A nanobody against a pterin pyrophosphokinase from Lichenicoccus roseus

The target was 2-amino-4-hydroxy-6-hydroxymethyldihydropteridine pyrophosphokinase, an enzyme of folate biosynthesis, with this sequence: MLILVAVGANLPGPWGDRPITTCLRAVQEVASLPGLRLQAVSAWYGSAAMPPSGQPDYVNGVIRLQGTAQVEPAWLLSALHRIEAAAGRVRSVANAARSLDLDLLAVGDVIRPAGVEPGSGPVLPHPRLAERSFVLQPLRDVCPDWVDPRDGRTVEALIAAVEAAPGPHGCGAASQPLLWNIPQR

The starting binder was a nanobody (VHH) of 122 residues: DVQLVESGGGSVQAGGSLRLSCAASGRTSDILRMAWFRQAPGKEREFVVAILTFNGSTSYADSVKGRFTISVDNAKDTVYLQMNSLKPEDTAVYYCAAGSTNSTRPEYFDYWGLGTQVTVSS

Co-folded model of the target and the binder:
């Protein structure tokens, strides 16, 4: 069963002083959850020009996993929230608690509407996936043939739509993969 | 911030064995996987094998399956490449690489060693 998770970080945290270190540890934590097997990790995308010291303000990626039939969406969302809490609770500097974001993007072809009760489970696919270039571009890296089960749009069509009409805060603006500036020989 | 040092290269006759090592130092928390690439004279650098260091999951190029084995010692931040049943076409410079994705494309590897020569004579 296909599972897609968005990973993002922008602040130092208990797992490292750089957002990329937090993201990589999060990949390991998610990949170690029962019933999951890591299949792919996207390139890592930045939201701002890197300063000369080489650290971006935001780092985003998407991971692709294979889940067993026993992986329940509600359980998985709760597990992701526990991983976020572990990454965000060690340092409490006025809302620095958001040092890691894990968003459950998709579980196979499952479509789940918003529930009104606590524990009703995740909305699937993620409700803002189609609005976010920083999700859609790394999603294409790991699942270029992905089709939104809600309306049949391909990932390429979603990217084109977002880039044609970006939102007011640059949520739809194109981003570039982070290629660490180390010469290849 | 990450340095990779290969060792174990040398000359061997066809059918022989060699064991390569790659020691990582520095910010090794920035590494999700380690890999070996090789480049023969006049050819493009090619993927040989990779390992996800945290769980030991491996990926092999078809040309080396069954002959080469990668392993990791996380206490030493070192990967090993055991190369058996060597053929003259395995002659190349072998490069250790490390990166933050699980792509086999060389542009997604952030850190590279200087390489170690392997020569297999017929």
């Amino acid at each position: 069963m296909l599972i897609l998770v968005a990973v993002g970080a922008n602040l130092p945290g208990p797992w490292g002083d750089r957002p990329i270190t937090t993201c990589l540890r999060a990949v390991q934590e998610v990949a170690s959850l029962p019933g999951l097997r890591l299949q792919a990790v996207s390139a890592w995308y930045g939201s701002a020009a890197m300063p000369p010291s080489g650290q971006p303000d935001y780092v985003n990626g998407v991971i692709r996993l294979q889940g067993t039939a026993q992986v329940e969406p509600a359980w998985l969302l709760s597990a992701l929230h526990r991983i976020e809490a572990a990454a965000g609770r060690v340092r409490s500097v006025a809302n620095a608690a958001r040092s890691l974001d894990l968003d459950l993007l998709a579980v196979g072809d499952v479509i789940r509407p918003a529930g009104v009760e606590p524990g009703s489970g995740p909305v699937l696919p993620h409700p803002r996936l189609a609005e976010r270039s920083f999700v859609l571009q790394p999603l294409r890296d790991v699942c270029p043939d992905w089709v939104d089960p809600r309306d049949g749009r391909t990932v390429e069509a979603l990217i084109a739509a977002v880039e044609a009409a970006p939102g007011p805060h640059g949520c739809g603006a194109a981003s570039q993969p982070l290629l660490w500036n180390i010469p290849q020989r | 911030d990450v340095q990779l040092v290969e060792s174990g290269g040398g000359s061997v006759q066809a059918g022989g064995s060699l064991r390569l090592s790659c020691a990582a130092s520095g910010r090794t928390s920035d590494i999700l996987r380690m890999a070996w690439f090789r480049q023969a004279p006049g050819k493009e650098r090619e993927f040989v094998v990779a390992i996800l260091t945290f769980n030991g999951s491996t990926s092999y190029a078809d040309s080396v399956k069954g002959r080469f084995t990668i392993s990791v010692d996380n206490a030493k931040d070192t990967v090993y490449l055991q190369m058996n049943s060597l053929k003259p076409e395995d002659t190349a410079v072998y490069y250790c690489a490390a990166g933050s994705t699980n792509s086999t494309r060389p542009e997604y590897f952030d850190y590279w060693g200087l390489g170690t020569q392997v020569t297999v004579s017929s």

The site covered a target helix bearing Thr21, Leu24, Gln28 and Ala31, the loop before it containing Arg18, and a strand and loop running from Leu38 to Trp44. The nanobody's CDR1 lay by Arg18, its CDR2 against the helix and Leu38, and its CDR3 along the strand, reaching to Trp180. All structures and effects on binding described here were inferred by computation, not observed in experiments.

Residues are numbered sequentially along each chain, not by an antibody scheme. Each variant was made from, and compared with, the best nanobody so far, called the parent sequence.

The mutation F54S was predicted to weaken binding. In CDR2, Phe54 had rested against the target's Gln28, Ala31 and Leu38. The variant could not be placed reliably on the target, but a small, polar serine would presumably leave that largely nonpolar patch uncovered.

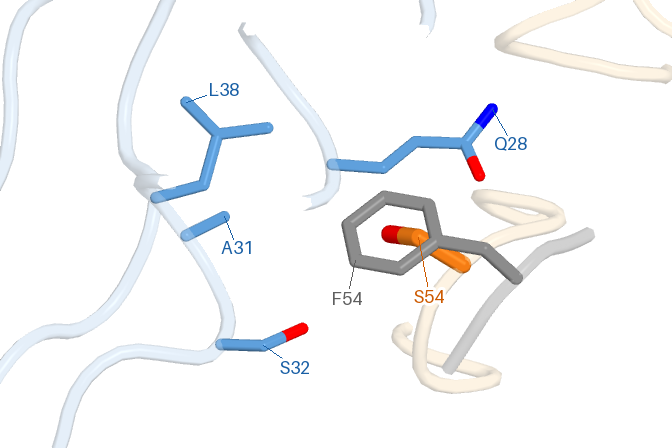
F54S overlaid on the parent's pose near target Gln28, Ala31 and Leu38, with the old side chain gray, the new one orange and target residues blue. In every panel, a dashed line is a polar contact in that particular model; the text goes by what most predictions agree on, which may be fewer bonds.

The variant carrying D30N and F109L was expected to be a weaker binder. Asp30 of CDR1 had formed a salt bridge with the target's Arg18 and a hydrogen bond with its Thr21, while Phe109 of CDR3 had no consistent contact. Asparagine keeps the shape of aspartate without its charge, so a lost ion pair was a plausible cause. However, the binding mode was uncertain, and the change at 109 may have contributed.

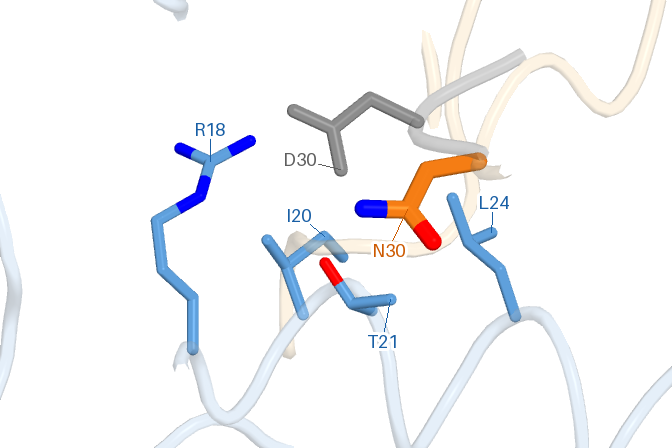
D30N overlaid on the parent's pose, beside target Arg18 and Thr21.

P106A, in CDR3, was predicted to weaken binding. Pro106 had made no lasting contact with the target and the variant had no dependable pose, so contacts did not explain the result. Proline restricts the backbone and may have helped the loop hold its shape.

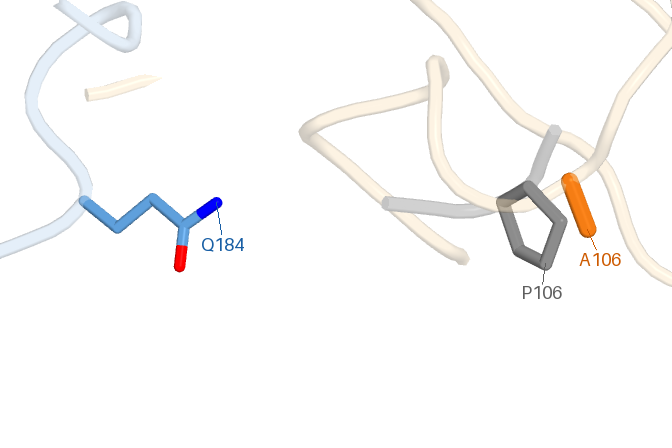
P106A, shown with target Gln184.

With S100M and D110V, both in CDR3, the nanobody was expected to be a stronger binder. Ser100 had packed against the target's Leu24 and made a backbone hydrogen bond to its Trp44. Methionine kept both and also reached the target's Ile20, as suits a long, flexible side chain among aliphatic ones. Val110 gave up the contact that aspartate had made with target Trp180, while the binder's Arg27 gained a salt bridge to target Asp17. This comparison could not divide the credit between the mutations, and both entered the parent sequence.

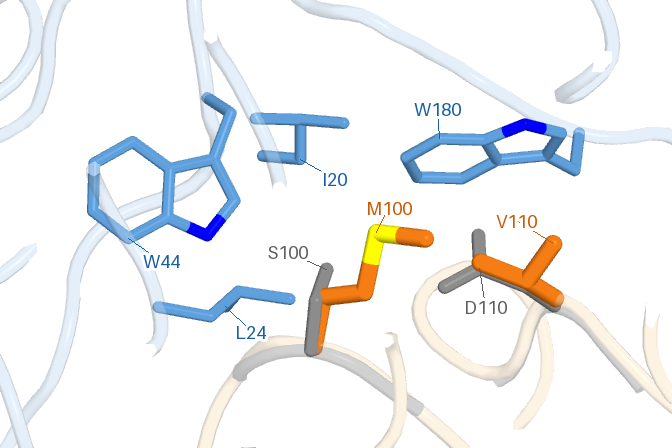
S100M and D110V, with target Ile20, Leu24, Trp44 and Trp180.

L52R was predicted to weaken binding greatly. Leu52 of CDR2 had only grazed the target's Leu38, and no trustworthy complex emerged with arginine. A long, charged side chain may have fitted poorly beside that leucine, or may have disturbed CDR2 itself.

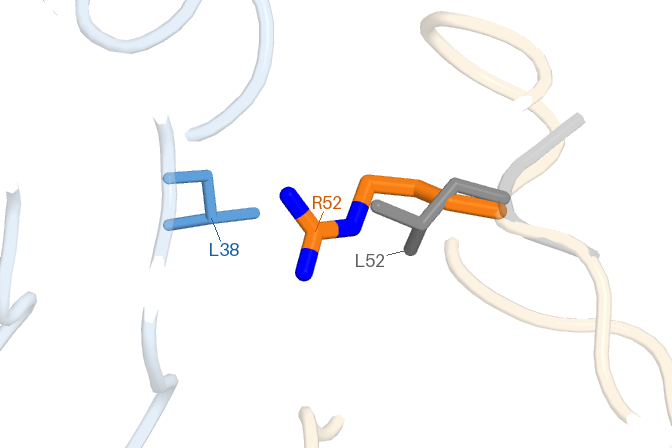
L52R overlaid on the parent's pose, next to target Leu38.

Combining R27K and D30S in CDR1 gave what was expected to be a much weaker binder. The binder's Arg27 had paired with target Asp17 and lain against target Arg18 despite their like charges, while its Asp30 had engaged target Arg18 and Thr21. Lysine retains the charge but lacks the flat guanidinium group that lets arginines stack, and serine cannot form a salt bridge. Either loss could have mattered, and the variant's position on the target was unresolved.

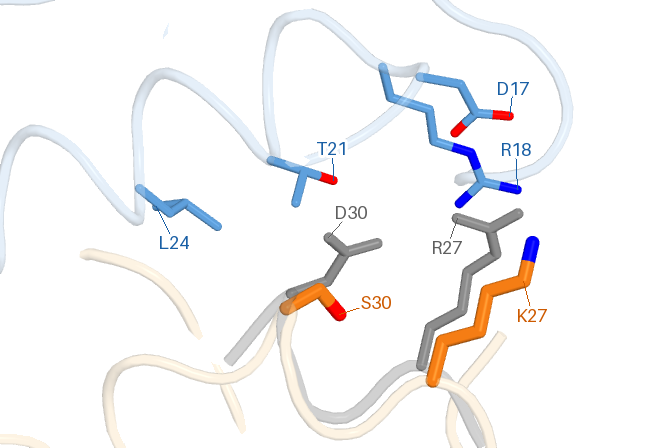
R27K and D30S overlaid on the parent's pose, with target Asp17, Arg18 and Thr21.

The CDR3 pair T101R and F109S was predicted to weaken binding sharply. Thr101 had skimmed the target from Val41 to Trp44, and Phe109 had brushed the target's Trp180. With no credible pose for the variant, these light contacts explained little. Arginine may have been too large to lie along that stretch, or the loop may have depended on the phenylalanine for support.

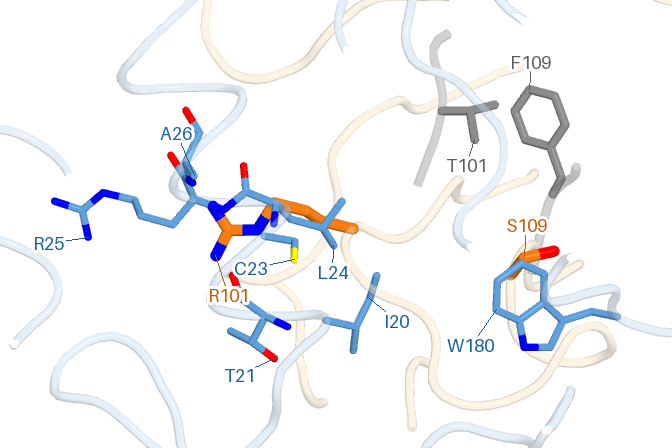
T101R and F109S overlaid on the parent's pose, with target Ile20, Leu24, Arg25 and Trp180.

The variant with L52I and F54H was expected to be a far weaker binder. In this parent sequence, Leu52 lay at the edge of the target's Leu38, and Phe54 covered the target's Gln28 and Ala31. Histidine is smaller and more polar than phenylalanine, and isoleucine branches closer to the backbone than leucine. Either could have spoiled the fit of CDR2, although the model left the new arrangement in doubt.

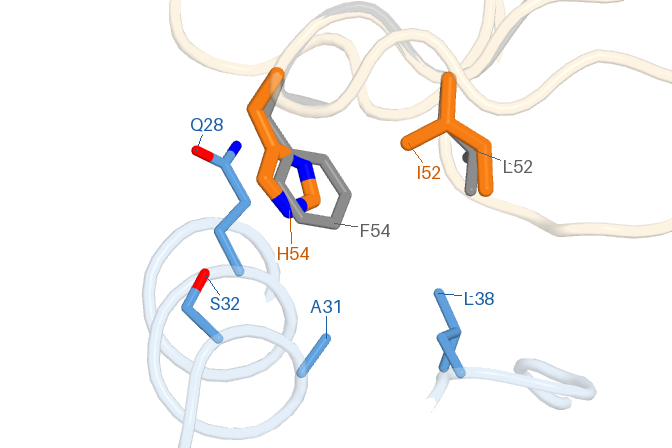
L52I and F54H overlaid on the parent's pose, near target Gln28, Ala31 and Leu38.

T101F and V110I together were predicted to weaken binding substantially. The binder's Val110 had no regular partner, and its Thr101 ran close to target residues Val41 to Trp44. The variant yielded no reliable complex. Taken with the arginine variant, it suggested limited room at 101, though neither replacement was tested alone.

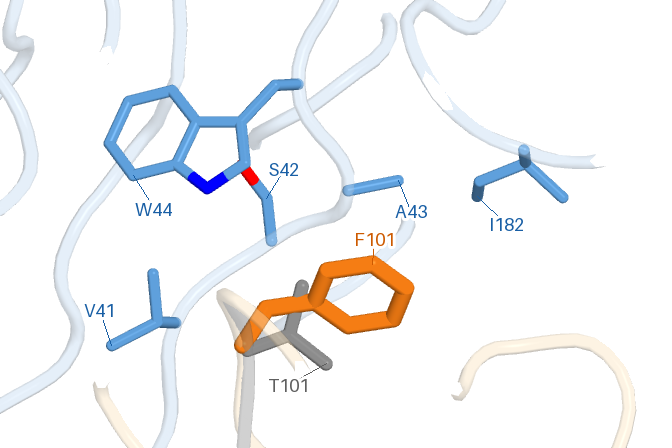
T101F, alongside the target segment from Val41 to Trp44.

When N102A was paired with V110D, the result was expected to be a much weaker binder. Asn102 of CDR3 had hydrogen-bonded to the backbone of the target's Gln39 and Val41 and packed against its Ala40. Alanine cannot make those side-chain bonds and offers little surface in exchange. The other mutation restored the starting aspartate at a position then without steady contacts. The pose was uncertain, and the two effects could not be separated.

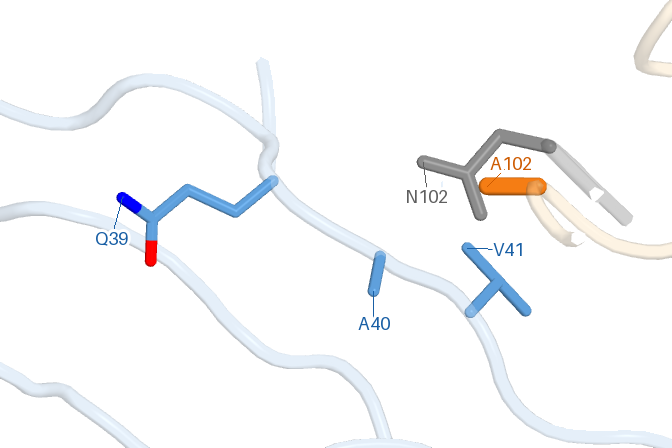
N102A, facing target Gln39, Ala40 and Val41.

D30E was predicted to strengthen binding. Glutamate preserved the salt bridge to the target's Arg18 and traded the hydrogen bond with target Thr21 for packing against target Ile20. The binder's Phe54 also regained contact with target Leu38. The extra methylene probably let the side chain cover nonpolar surface while still delivering its charge. Glu30 was carried into the parent sequence.

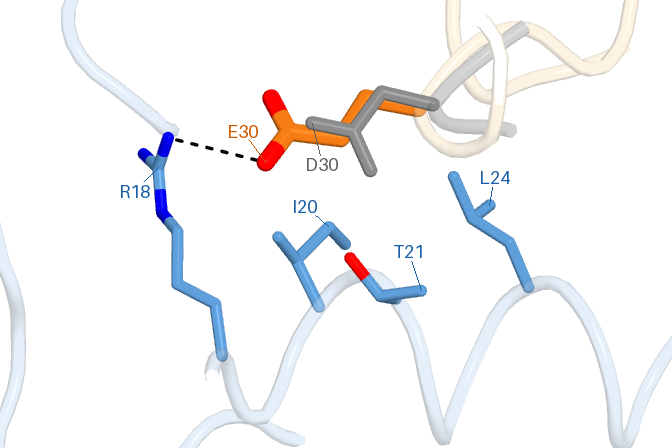
D30E, with target Arg18, Ile20 and Thr21.

A nanobody bearing S29A and F109S was expected to be a far weaker binder. Ser29 of CDR1 had made only glancing contact with the target's Thr21 and Leu24, and Phe109 had no persistent contact. The variant could not be positioned with confidence, and the old contacts offered no explanation. All variants that replaced Phe109 had fared worse, hinting at a structural role, but each carried a second mutation.

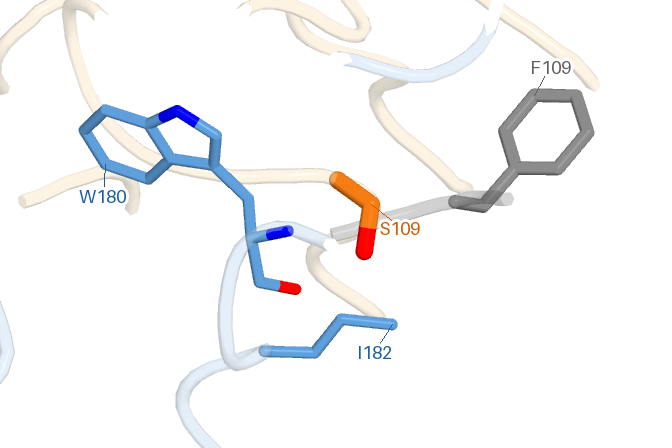
F109S overlaid on the parent's pose, near target Trp180 and Ile182.

F54Y was predicted to weaken binding. Tyrosine still lay against the target's Gln28 but lost the contacts that phenylalanine had made with its Ala31 and Leu38. The binder's Leu32 also lost its packing against target Val27. An aromatic ring was apparently not enough, and the added hydroxyl may have displaced it from the nonpolar patch.

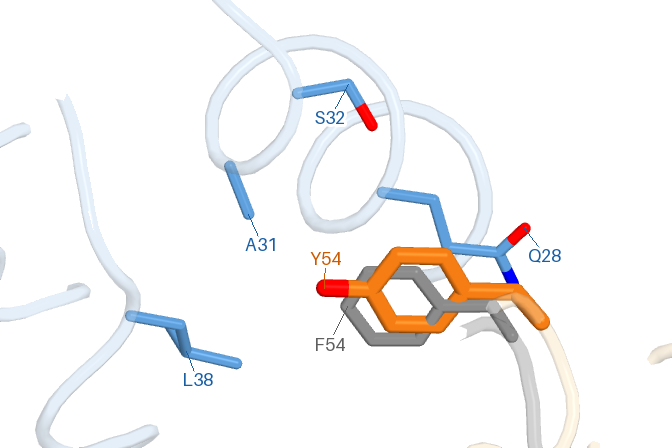
F54Y, with target Gln28, Ala31 and Leu38.

The combination of N102A and V110W was predicted to weaken binding markedly. Ala102 touched the target's Leu38 and Ala40 but lacked the asparagine's hydrogen bonds to the strand. Trp110 lay against target Trp180 and Asn181, whereas valine in this parent sequence had met target Pro183. The binder's Phe54 also lost contact with target Leu38. The new packing apparently did not repay these losses, though either mutation could have been responsible.

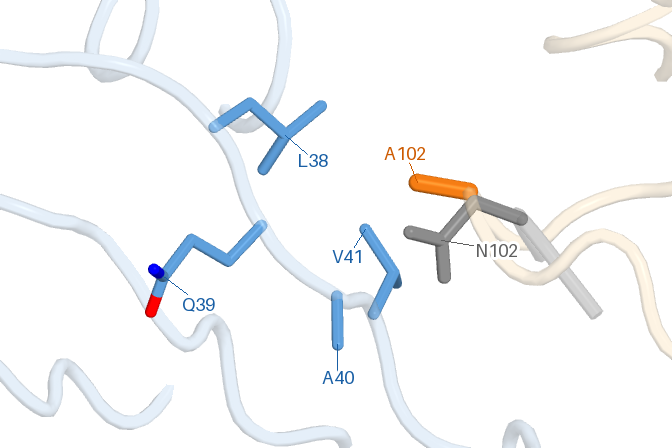
N102A, beside the target strand from Leu38 to Val41.

M100S, a return to the starting residue, was expected to give a weaker binder. Serine kept the contact with the target's Leu24 and the backbone hydrogen bond to its Trp44, and even added a hydrogen bond to that tryptophan, but it no longer reached target Ile20. This single mutation isolated the value of methionine, and suggested that nonpolar coverage was worth more here than the extra polar bond.

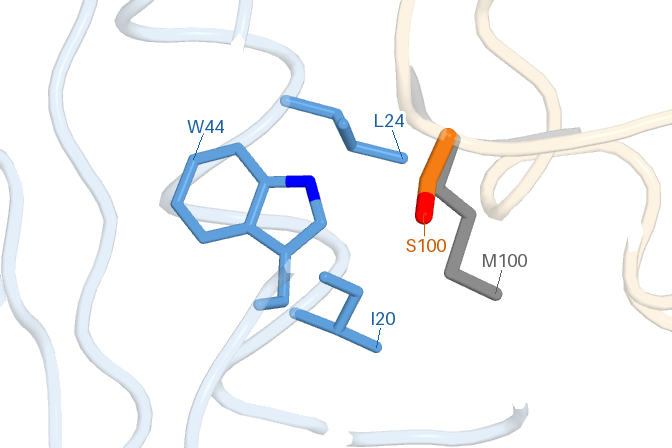
M100S, with target Ile20, Leu24 and Trp44.

The variant containing N102L and V110A was expected to be a stronger binder. Leucine gave up the asparagine's hydrogen bonds to the target backbone and instead packed along the target's Leu38, Gln39, Ala40 and Val41. Ala110 only brushed target Pro183, against which valine had packed. Those hydrogen bonds were thus dispensable, perhaps because leucine, unlike alanine, covered enough of the strand to compensate. Neither mutation was tested alone, and both passed into the parent sequence.

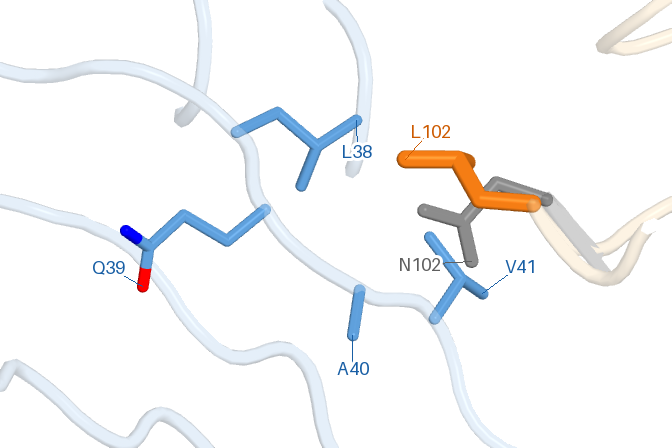
N102L, along target Leu38, Gln39, Ala40 and Val41.

L52H with M100F was predicted to weaken binding severely. Met100 had fitted against the target's Ile20 and Leu24, with its backbone bonded to target Trp44, while Leu52 had lightly touched target Leu38. No convincing pose was obtained. A rigid ring may not have followed the contour that methionine did, or the polar histidine may have unsettled CDR2.

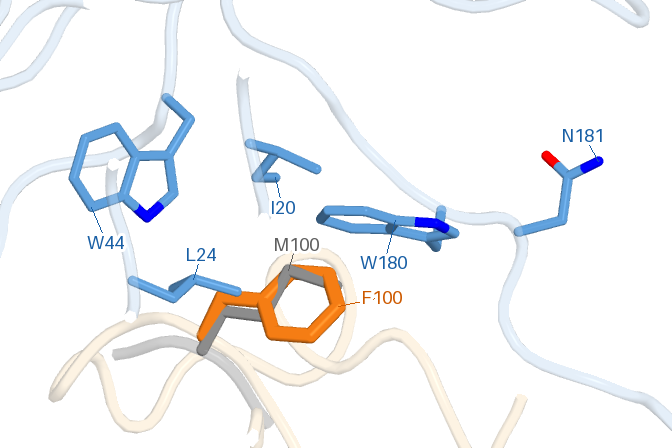
M100F, with target Ile20, Leu24 and Trp44.

The variant with L32E and F54L was expected to be a much weaker binder. Leu32 of CDR1 had packed against the target's Val27, and Phe54 against its Gln28, Ala31 and Leu38. Although the variant's placement was doubtful, glutamate would put a charge against nonpolar surface, and leucine would offer less area than the ring. Either could account for the decline.

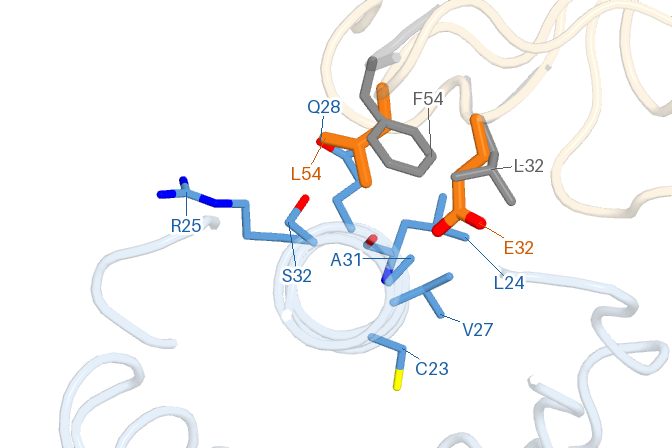
L32E and F54L overlaid on the parent's pose, with target Val27, Gln28 and Ala31.

The best design differed from the start by D30E, S100M, N102L and D110A, and was expected to be a far stronger binder. Its interface was modelled with confidence, and included a salt bridge from the nanobody's framework Asp1 to target Arg18 and packing of its Thr101 against target Val41. Its sequence was: DVQLVESGGGSVQAGGSLRLSCAASGRTSEILRMAWFRQAPGKEREFVVAILTFNGSTSYADSVKGRFTISVDNAKDTVYLQMNSLKPEDTAVYYCAAGMTLSTRPEYFAYWGLGTQVTVSS

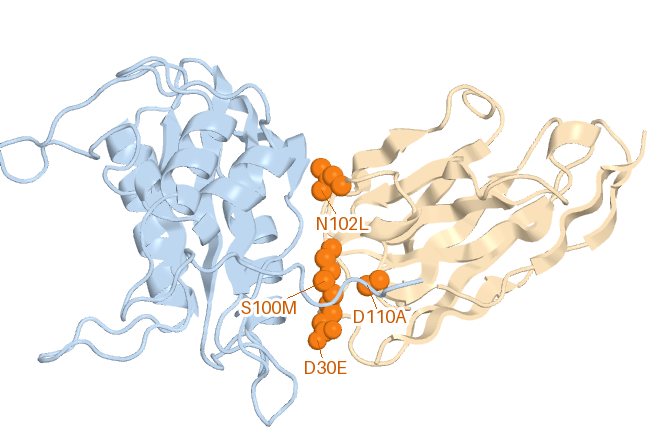
The whole final complex, with the target pale blue, the binder pale orange and the side chains that differ from the start as orange spheres.

Overall, the predictions favored nonpolar coverage of the target's helix and strand, with ion pairs at one edge. At that edge, the binder's Glu30 paired with target Arg18 while touching Ile20, and its Arg27 paired with target Asp17. The nonpolar surface suited a flexible methionine at binder position 100 over target Ile20 and Leu24, leucine at 102 along target Leu38 to Val41, leucine at 32 against target Val27, and phenylalanine at 54 over target Gln28, Ala31 and Leu38. Position 110 needed little contact and tolerated alanine.

The predictions disfavored serine or tyrosine at binder position 54, serine at 100, arginine at 52 and alanine in place of Pro106. On the less certain evidence of paired mutations, they also argued against removing the charge at 30, adding one at 32, placing bulky residues at 101, shrinking 102 to alanine, or replacing Phe109.